Side-chain swaps in a minibinder against a Flavobacteriaceae antitoxin domain

This site asks a binder to satisfy two kinds of chemistry at once: a helical face rich in leucine, alanine and methionine, bordered by lysines, and a cluster of acidic side chains. It belongs to an antitoxin Xre/MbcA/ParS-like toxin-binding domain-containing protein from Flavobacteriaceae, and the binder is a helical protein of 86 residues. Every structure and outcome here comes from a model's prediction, not from an experiment.

Target sequence: MRKFTLSRKYFYLKYLAMTMTALMDNIPVTANPAWVIGYLNDGGFDTQHVNALKKISGANNNVLSEILGVTPKTFNAYSKDISKLKIDTKEHIILLLSLMKKGSEVFNDQEEFNEWLNSPNVFLDNKRPMEFLNTISGIKFIDSRLVAMEYGDNV

Starting binder: SIAEFMMSLVDLVEENEDNEEIAEGLIQILEALINGNEDAAMEIIEQELELNEKAGGSSSKRKMSPAAVRVLQSRLRILRRRKARQ

Structure prediction before any mutation:
Amino acid sequence: MRKFTLSRKYFYLKYLAMTMTALMDNIPVTANPAWVIGYLNDGGFDTQHVNALKKISGANNNVLSEILGVTPKTFNAYSKDISKLKIDTKEHIILLLSLMKKGSEVFNDQEEFNEWLNSPNVFLDNKRPMEFLNTISGIKFIDSRLVAMEYGDNV
Amino acid sequence: SIAEFMMSLVDLVEENEDNEEIAEGLIQILEALINGNEDAAMEIIEQELELNEKAGGSSSKRKMSPAAVRVLQSRLRILRRRKARQ
């Protein structure tokens, strides 16, 4: 008797889901400097990149703020307003998202990659690969290990 | 990925527009994920799967398709792994 119809709230939720999908599809597995520079200069970065990093990594805000070199309060603010976000931090987040895409492909599963990032690694002096992500050089180092694994090298 | 699951939920909601109870449950899962509340999402997925089992063929029009059940079961396993890691 009563007709059920989808609400305005539902269509907003759908819009947010579609935006995250489009964002991740647009981030390359290997982000070269020219792509990153162009993307940032075109104003491509917004709060959805921060929210995507949270959701994809599954890392809590304390871990992500430590990686990005900001306080947890500052990091939480980025989800709503990126106006104070430095371009270096925007680049850092984009490179992390790109690394998440590559890791998911190499491990055939995002959660397998996340577990690898969080596991002490004998080849890294029992450090977790996640501990290297606080610098651009560290991200590049982890990327190179993923490339080696992709070509069948044991790392 | 989480993005793919959220879009699968969108598809499932729209496929179940004629079943308010199923559609609203799926929307609640989507909302929880968008708000970053994975514990709530896990609880709602568990509830929806339990309700679907209890519906057990008594009303085939009100039961989620096997594909929808597989999607929810797969994501539930992933969310449990993420929680166990924390």

Swaps are always made in the binder. Each design is built on and compared with the reference, the best sequence so far, which is initially the starting binder.

1. This design changes isoleucine 2 to methionine and isoleucine 78 to valine, and is predicted to bind far more weakly than the reference. Ile2, in helix 1, rests against target Lys55, whereas methionine finds no lasting partner. Val78, in helix 4, still touches target Glu111. Elsewhere, binder Ala3 leaves target Met20, and binder Arg81 and Arg85 lose their respective salt bridges to target Glu112 and Glu111. This comparison cannot divide the blame between the swaps.

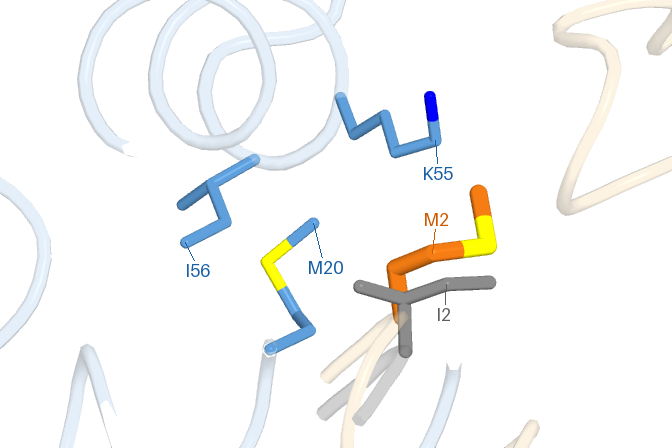
Isoleucine 2 to methionine, with the old side chain in gray, the new one in orange, and target Met20, Lys55 and Ile56 in blue. The close-ups each come from a single predicted structure, whose polar contacts are dashed; the text follows the consensus of the predictions, so the two can differ.

2. The variant with alanine 3 to histidine and isoleucine 34 to arginine is modelled as sharply affinity-lowering. In the reference, Ala3 meets target Met20, while Ile34, in helix 2, lies against target Leu13 and Leu16. The altered binder cannot be placed reliably, so its contacts are unknown, though polar side chains plausibly suit these greasy surfaces poorly.

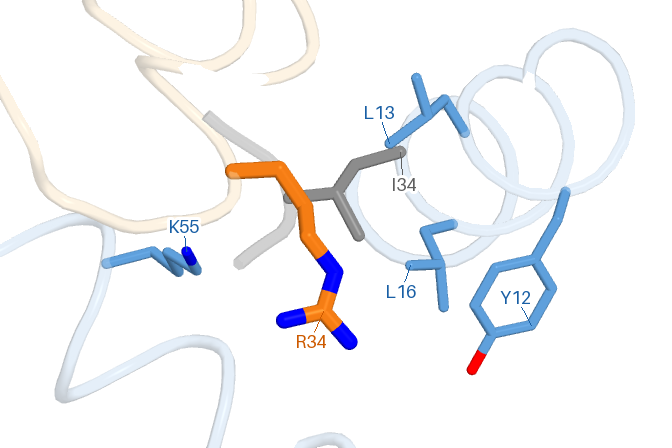
Isoleucine 34 to arginine, with target Tyr12, Leu13, Leu16 and Lys55.

3. The sequence containing arginine 82 to methionine and arginine 85 to tyrosine is expected to bind much more loosely. These helix 4 arginines form salt bridges with target Glu111, and Arg82 also hydrogen-bonds to the backbone of target Lys55. Met82 only grazes the surface, Tyr85 keeps just the packing against target Asn118, and binder Arg81 loses target Glu112. Removing positive charge beside the acidic cluster is the likely cost.

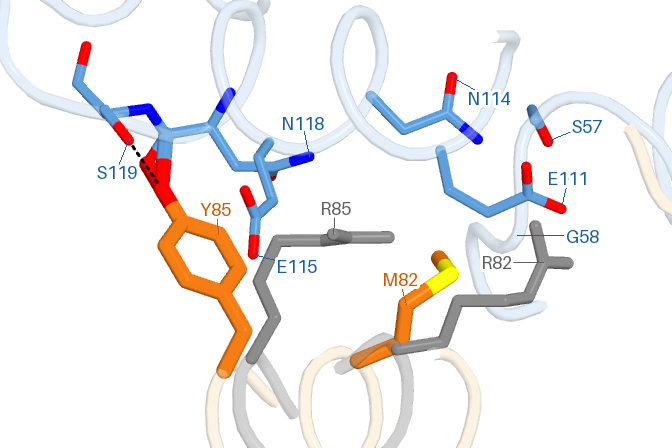
Arginine 82 to methionine and arginine 85 to tyrosine, with target residues including Gly58, Glu111, Asn114 and Asn118.

4. With arginine 75 to leucine and isoleucine 78 to valine, the binder is predicted to bind more strongly than the reference. Position 75, in helix 4, has no persistent target contact before or after, and valine meets target Glu111 as isoleucine does. The contacts do not explain the gain. Both swaps carry forward into the new reference.

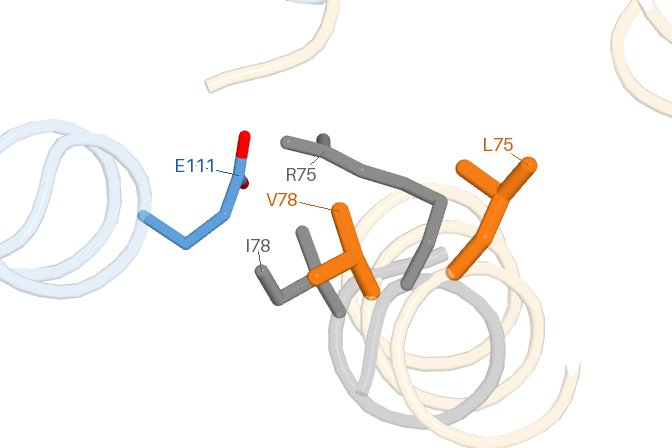
Arginine 75 to leucine and isoleucine 78 to valine, with target Glu111.

5. The variant with methionine 7 to glutamate and glutamate 20 to alanine is computed to be affinity-lowering. Met7, in helix 1, covers target Ala17 and Met18, but glutamate retains only Met18. Ala20, in helix 2, stays against target Phe4, and binder Met6 picks up target Met20. A carboxylate on a nonpolar surface may be the problem, although neither swap is isolated.

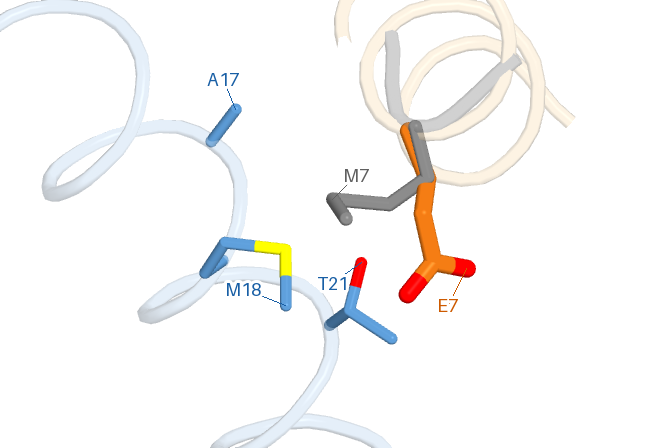
Methionine 7 to glutamate, with target Ala17, Met18 and Thr21.

6. The sequence containing glutamate 20 to asparagine is predicted to bind about as tightly as the reference, which stays in place. Asparagine leans on target Phe4 just as glutamate does, suggesting that this contact needs no negative charge.

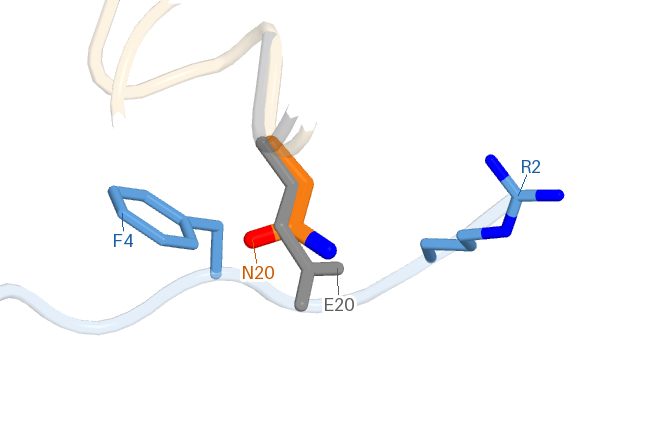
Glutamate 20 to asparagine, with target Arg2 and Phe4.

7. This design swaps arginine 81 to tyrosine, and its computed binding is far weaker. Salt bridges from helix 4 to target Glu112 and Glu115 give way to a hydrogen bond with Glu115. A neutral hydroxyl appears to be a poor substitute for a cation among these acids.

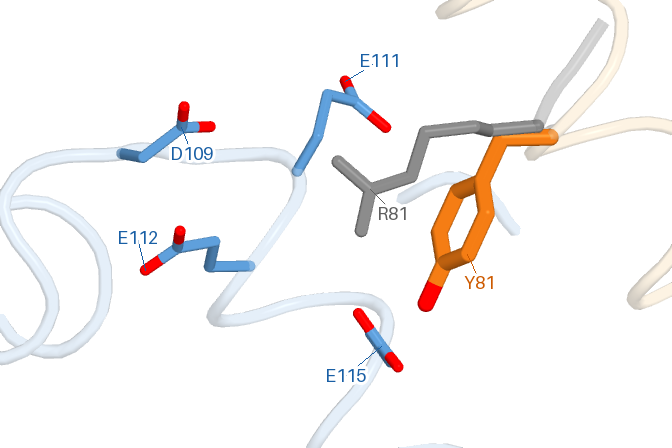
Arginine 81 to tyrosine, with target Asp109, Glu111, Glu112 and Glu115.

8. The arginine 82 to leucine variant is modelled as strongly affinity-lowering. Leucine touches target Gly58 but can supply neither the salt bridge to target Glu111 nor the hydrogen bond to target Lys55. Binder Arg81 also loses target Glu112, and binder Gln86 trades its hydrogen bond with Gly58 for packing against target Asn60. Unlike design 3, this single swap shows that Arg82 matters by itself.

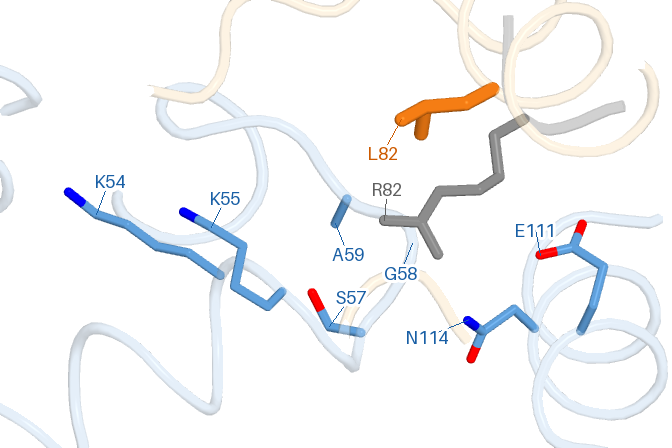
Arginine 82 to leucine, with target residues including Lys55, Gly58 and Glu111.

9. The sequence containing aspartate 18 to leucine is expected to bind more loosely. Neither side chain engages the target consistently, so the contacts offer no explanation. Aspartate often suits turns and may support the shape of this binder loop.

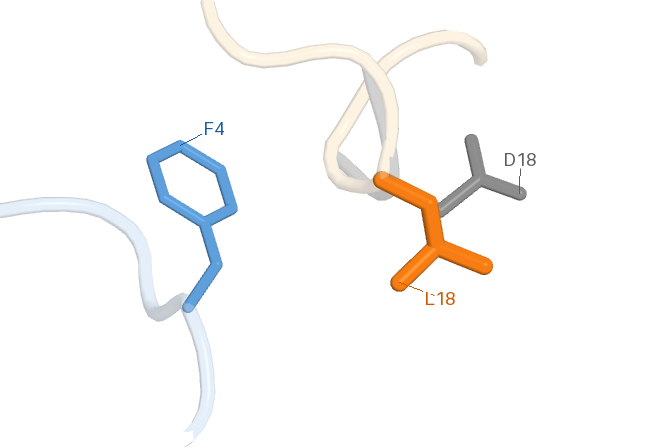
Aspartate 18 to leucine, with target Phe4.

10. With glutamate 17 to threonine and glycine 56 to glutamate, both in loops, the binder is predicted to bind about as strongly as the reference. Thr17 keeps target Leu6, adds target Lys3 and forms a backbone hydrogen bond with target Phe4, while position 56 remains unengaged. Binder Asp18 reaches target Met1, but binder Gln86 loses its hydrogen bond to target Gly58. New contacts need not bring a net gain, and neither swap is kept.

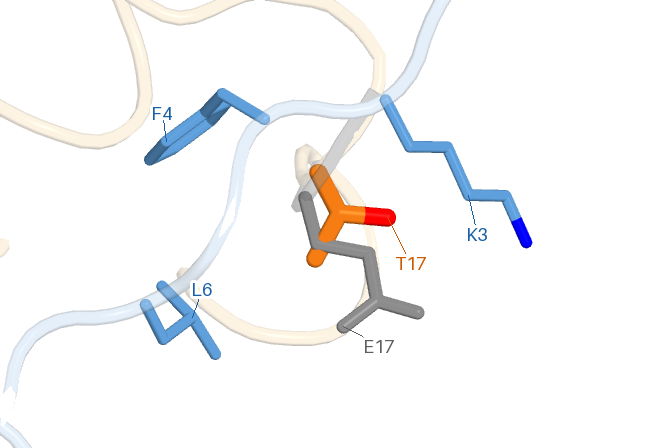
Glutamate 17 to threonine, with target Lys3, Phe4 and Leu6.

11. The isoleucine 27 to valine variant is computed to be roughly affinity-preserving. Either branched side chain reaches target Tyr10 from helix 2, so the extra carbon of isoleucine seems dispensable. The reference is unchanged.

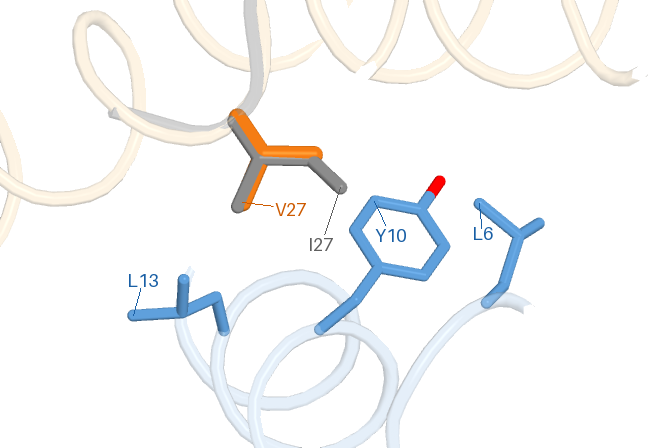
Isoleucine 27 to valine, with target Leu6, Tyr10 and Leu13.

12. The sequence containing glutamate 20 to glycine has essentially unchanged predicted affinity and is not adopted. Contact with target Phe4 dwindles to a light brush, while binder Arg85 gains a salt bridge to target Glu115. Tolerance of both asparagine and glycine here points to the Met7 swap as the likelier liability in design 5.

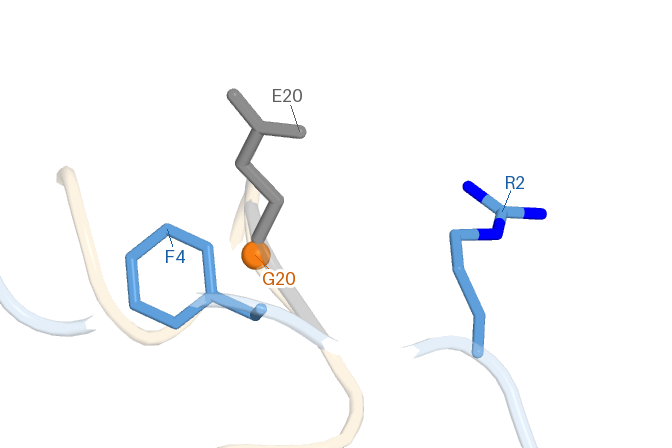
Glutamate 20 to glycine, with target Arg2 and Phe4.

13. This design changes valine 78 to histidine and is predicted to bind far more weakly. Histidine still meets target Glu111, but its neighbours rearrange. Binder Arg81 loses its salt bridge to target Glu115, binder Arg85 shifts its packing from target Asn118 to Glu111 and Glu115, and binder Gln86 releases target Gly58. The ring may crowd this polar network.

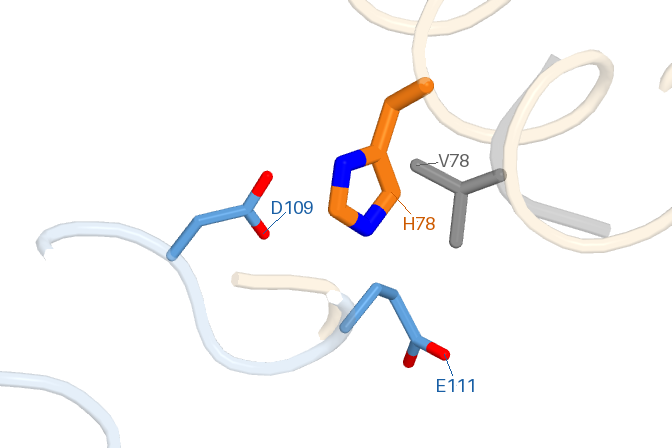
Valine 78 to histidine, with target Asp109 and Glu111.

14. The variant with glutamate 17 to isoleucine and arginine 81 to lysine is modelled as approximately affinity-preserving, so the reference stands. Ile17 keeps target Leu6 and adds target Phe4, while Lys81 maintains the salt bridges to target Glu112 and Glu115. Set beside the tyrosine of design 7, this suggests that position 81 chiefly needs a positive charge.

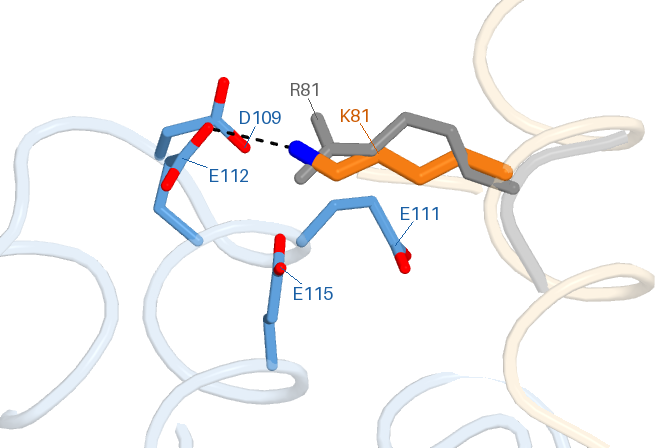
Arginine 81 to lysine, with target Asp109, Glu111, Glu112 and Glu115.

15. The sequence containing alanine 3 to leucine is expected to bind more tightly. Alanine reaches only target Met20, whereas leucine extends to Met24, Lys55 and Ile56 as well, probably filling spare hydrophobic space. Binder Met7 gains target Thr21 and binder Arg82 adds a hydrogen bond to the backbone of target Ile56, although binder Gln86 lets go of target Gly58. This design becomes the reference.

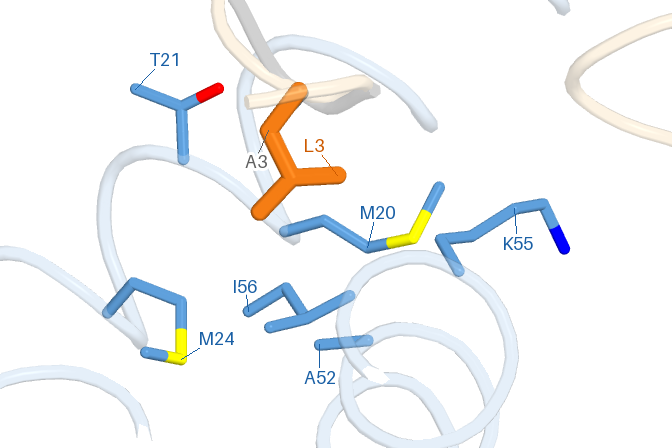
Alanine 3 to leucine, with target residues including Met20, Met24, Lys55 and Ile56.

16. With valine 10 to tryptophan and glutamate 24 to lysine, computed binding is far weaker than that of the reference. Val10, in helix 1, touches target Lys14 and hydrogen-bonds through its backbone to target Tyr10. Tryptophan spreads across target Tyr10, Leu13, Lys14 and Ala17 but lacks that bond. Position 24 loses target Phe4, which binder Ile27 now meets. Binder Leu3 parts from target Met24, and binder Met7 from target Ala17 and Thr21. The bulky ring may wedge helix 1 away, though the charge reversal could also contribute.

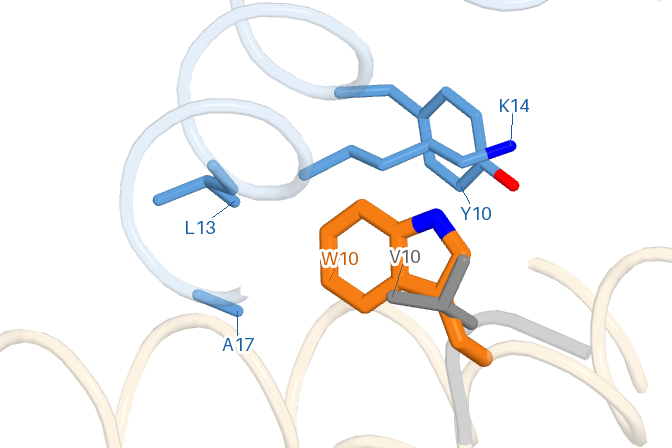
Valine 10 to tryptophan, with target Tyr10, Leu13, Lys14 and Ala17.

17. The variant with serine 1 to asparagine and leucine 3 to isoleucine is predicted to be roughly affinity-preserving. Position 1 stays against target Gln110. Ile3 retains target Met20 and Ile56 and exchanges Met24 and Lys55 for Thr21 and Ala52, while binder Met6 takes up target Lys55. Either isomer seems to fill the space, and the reference is retained.

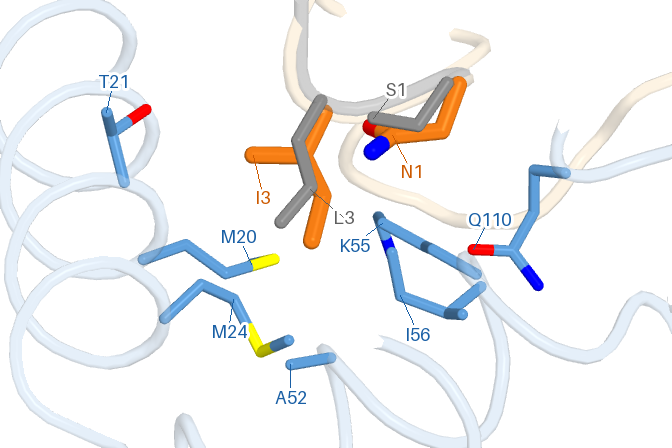
Serine 1 to asparagine and leucine 3 to isoleucine, with target residues including Met20, Thr21, Ala52, Ile56 and Gln110.

The best overall is design 15, which combines alanine 3 to leucine, arginine 75 to leucine and isoleucine 78 to valine. It is predicted to bind far more strongly than the starting binder, and its interface is modelled with confidence.

Final binder: SILEFMMSLVDLVEENEDNEEIAEGLIQILEALINGNEDAAMEIIEQELELNEKAGGSSSKRKMSPAAVRVLQSLLRVLRRRKARQ

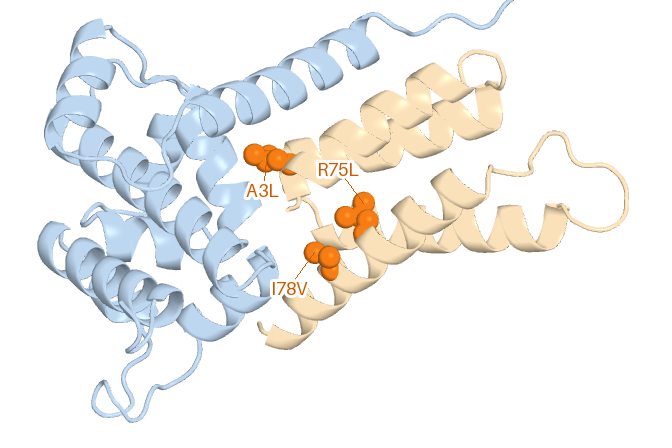
The final complex, with the target in pale blue, the binder in pale orange and the changed side chains, Leu3, Leu75 and Val78, as orange spheres.

Against the target's nonpolar face, the predictions favor leucine or isoleucine at binder position 3, reaching target Met20 and Ile56. They also favor keeping binder Ile2, Met7, Val10 and Ile34, although that evidence comes from paired swaps. Against the acidic cluster, they favor arginine at binder position 82, arginine or lysine at 81 and, less certainly, arginine at 85, with a compact aliphatic residue at 78. Binder Asp18 and the pairing of Leu75 with Val78 are preferred for reasons the contacts do not reveal, while positions 17, 20 and 27 allow some variation. The swaps to avoid, by these predictions, are those that neutralize the cations facing the acids, put a ring at position 78, or bring charge or a bulky aromatic onto the hydrophobic face.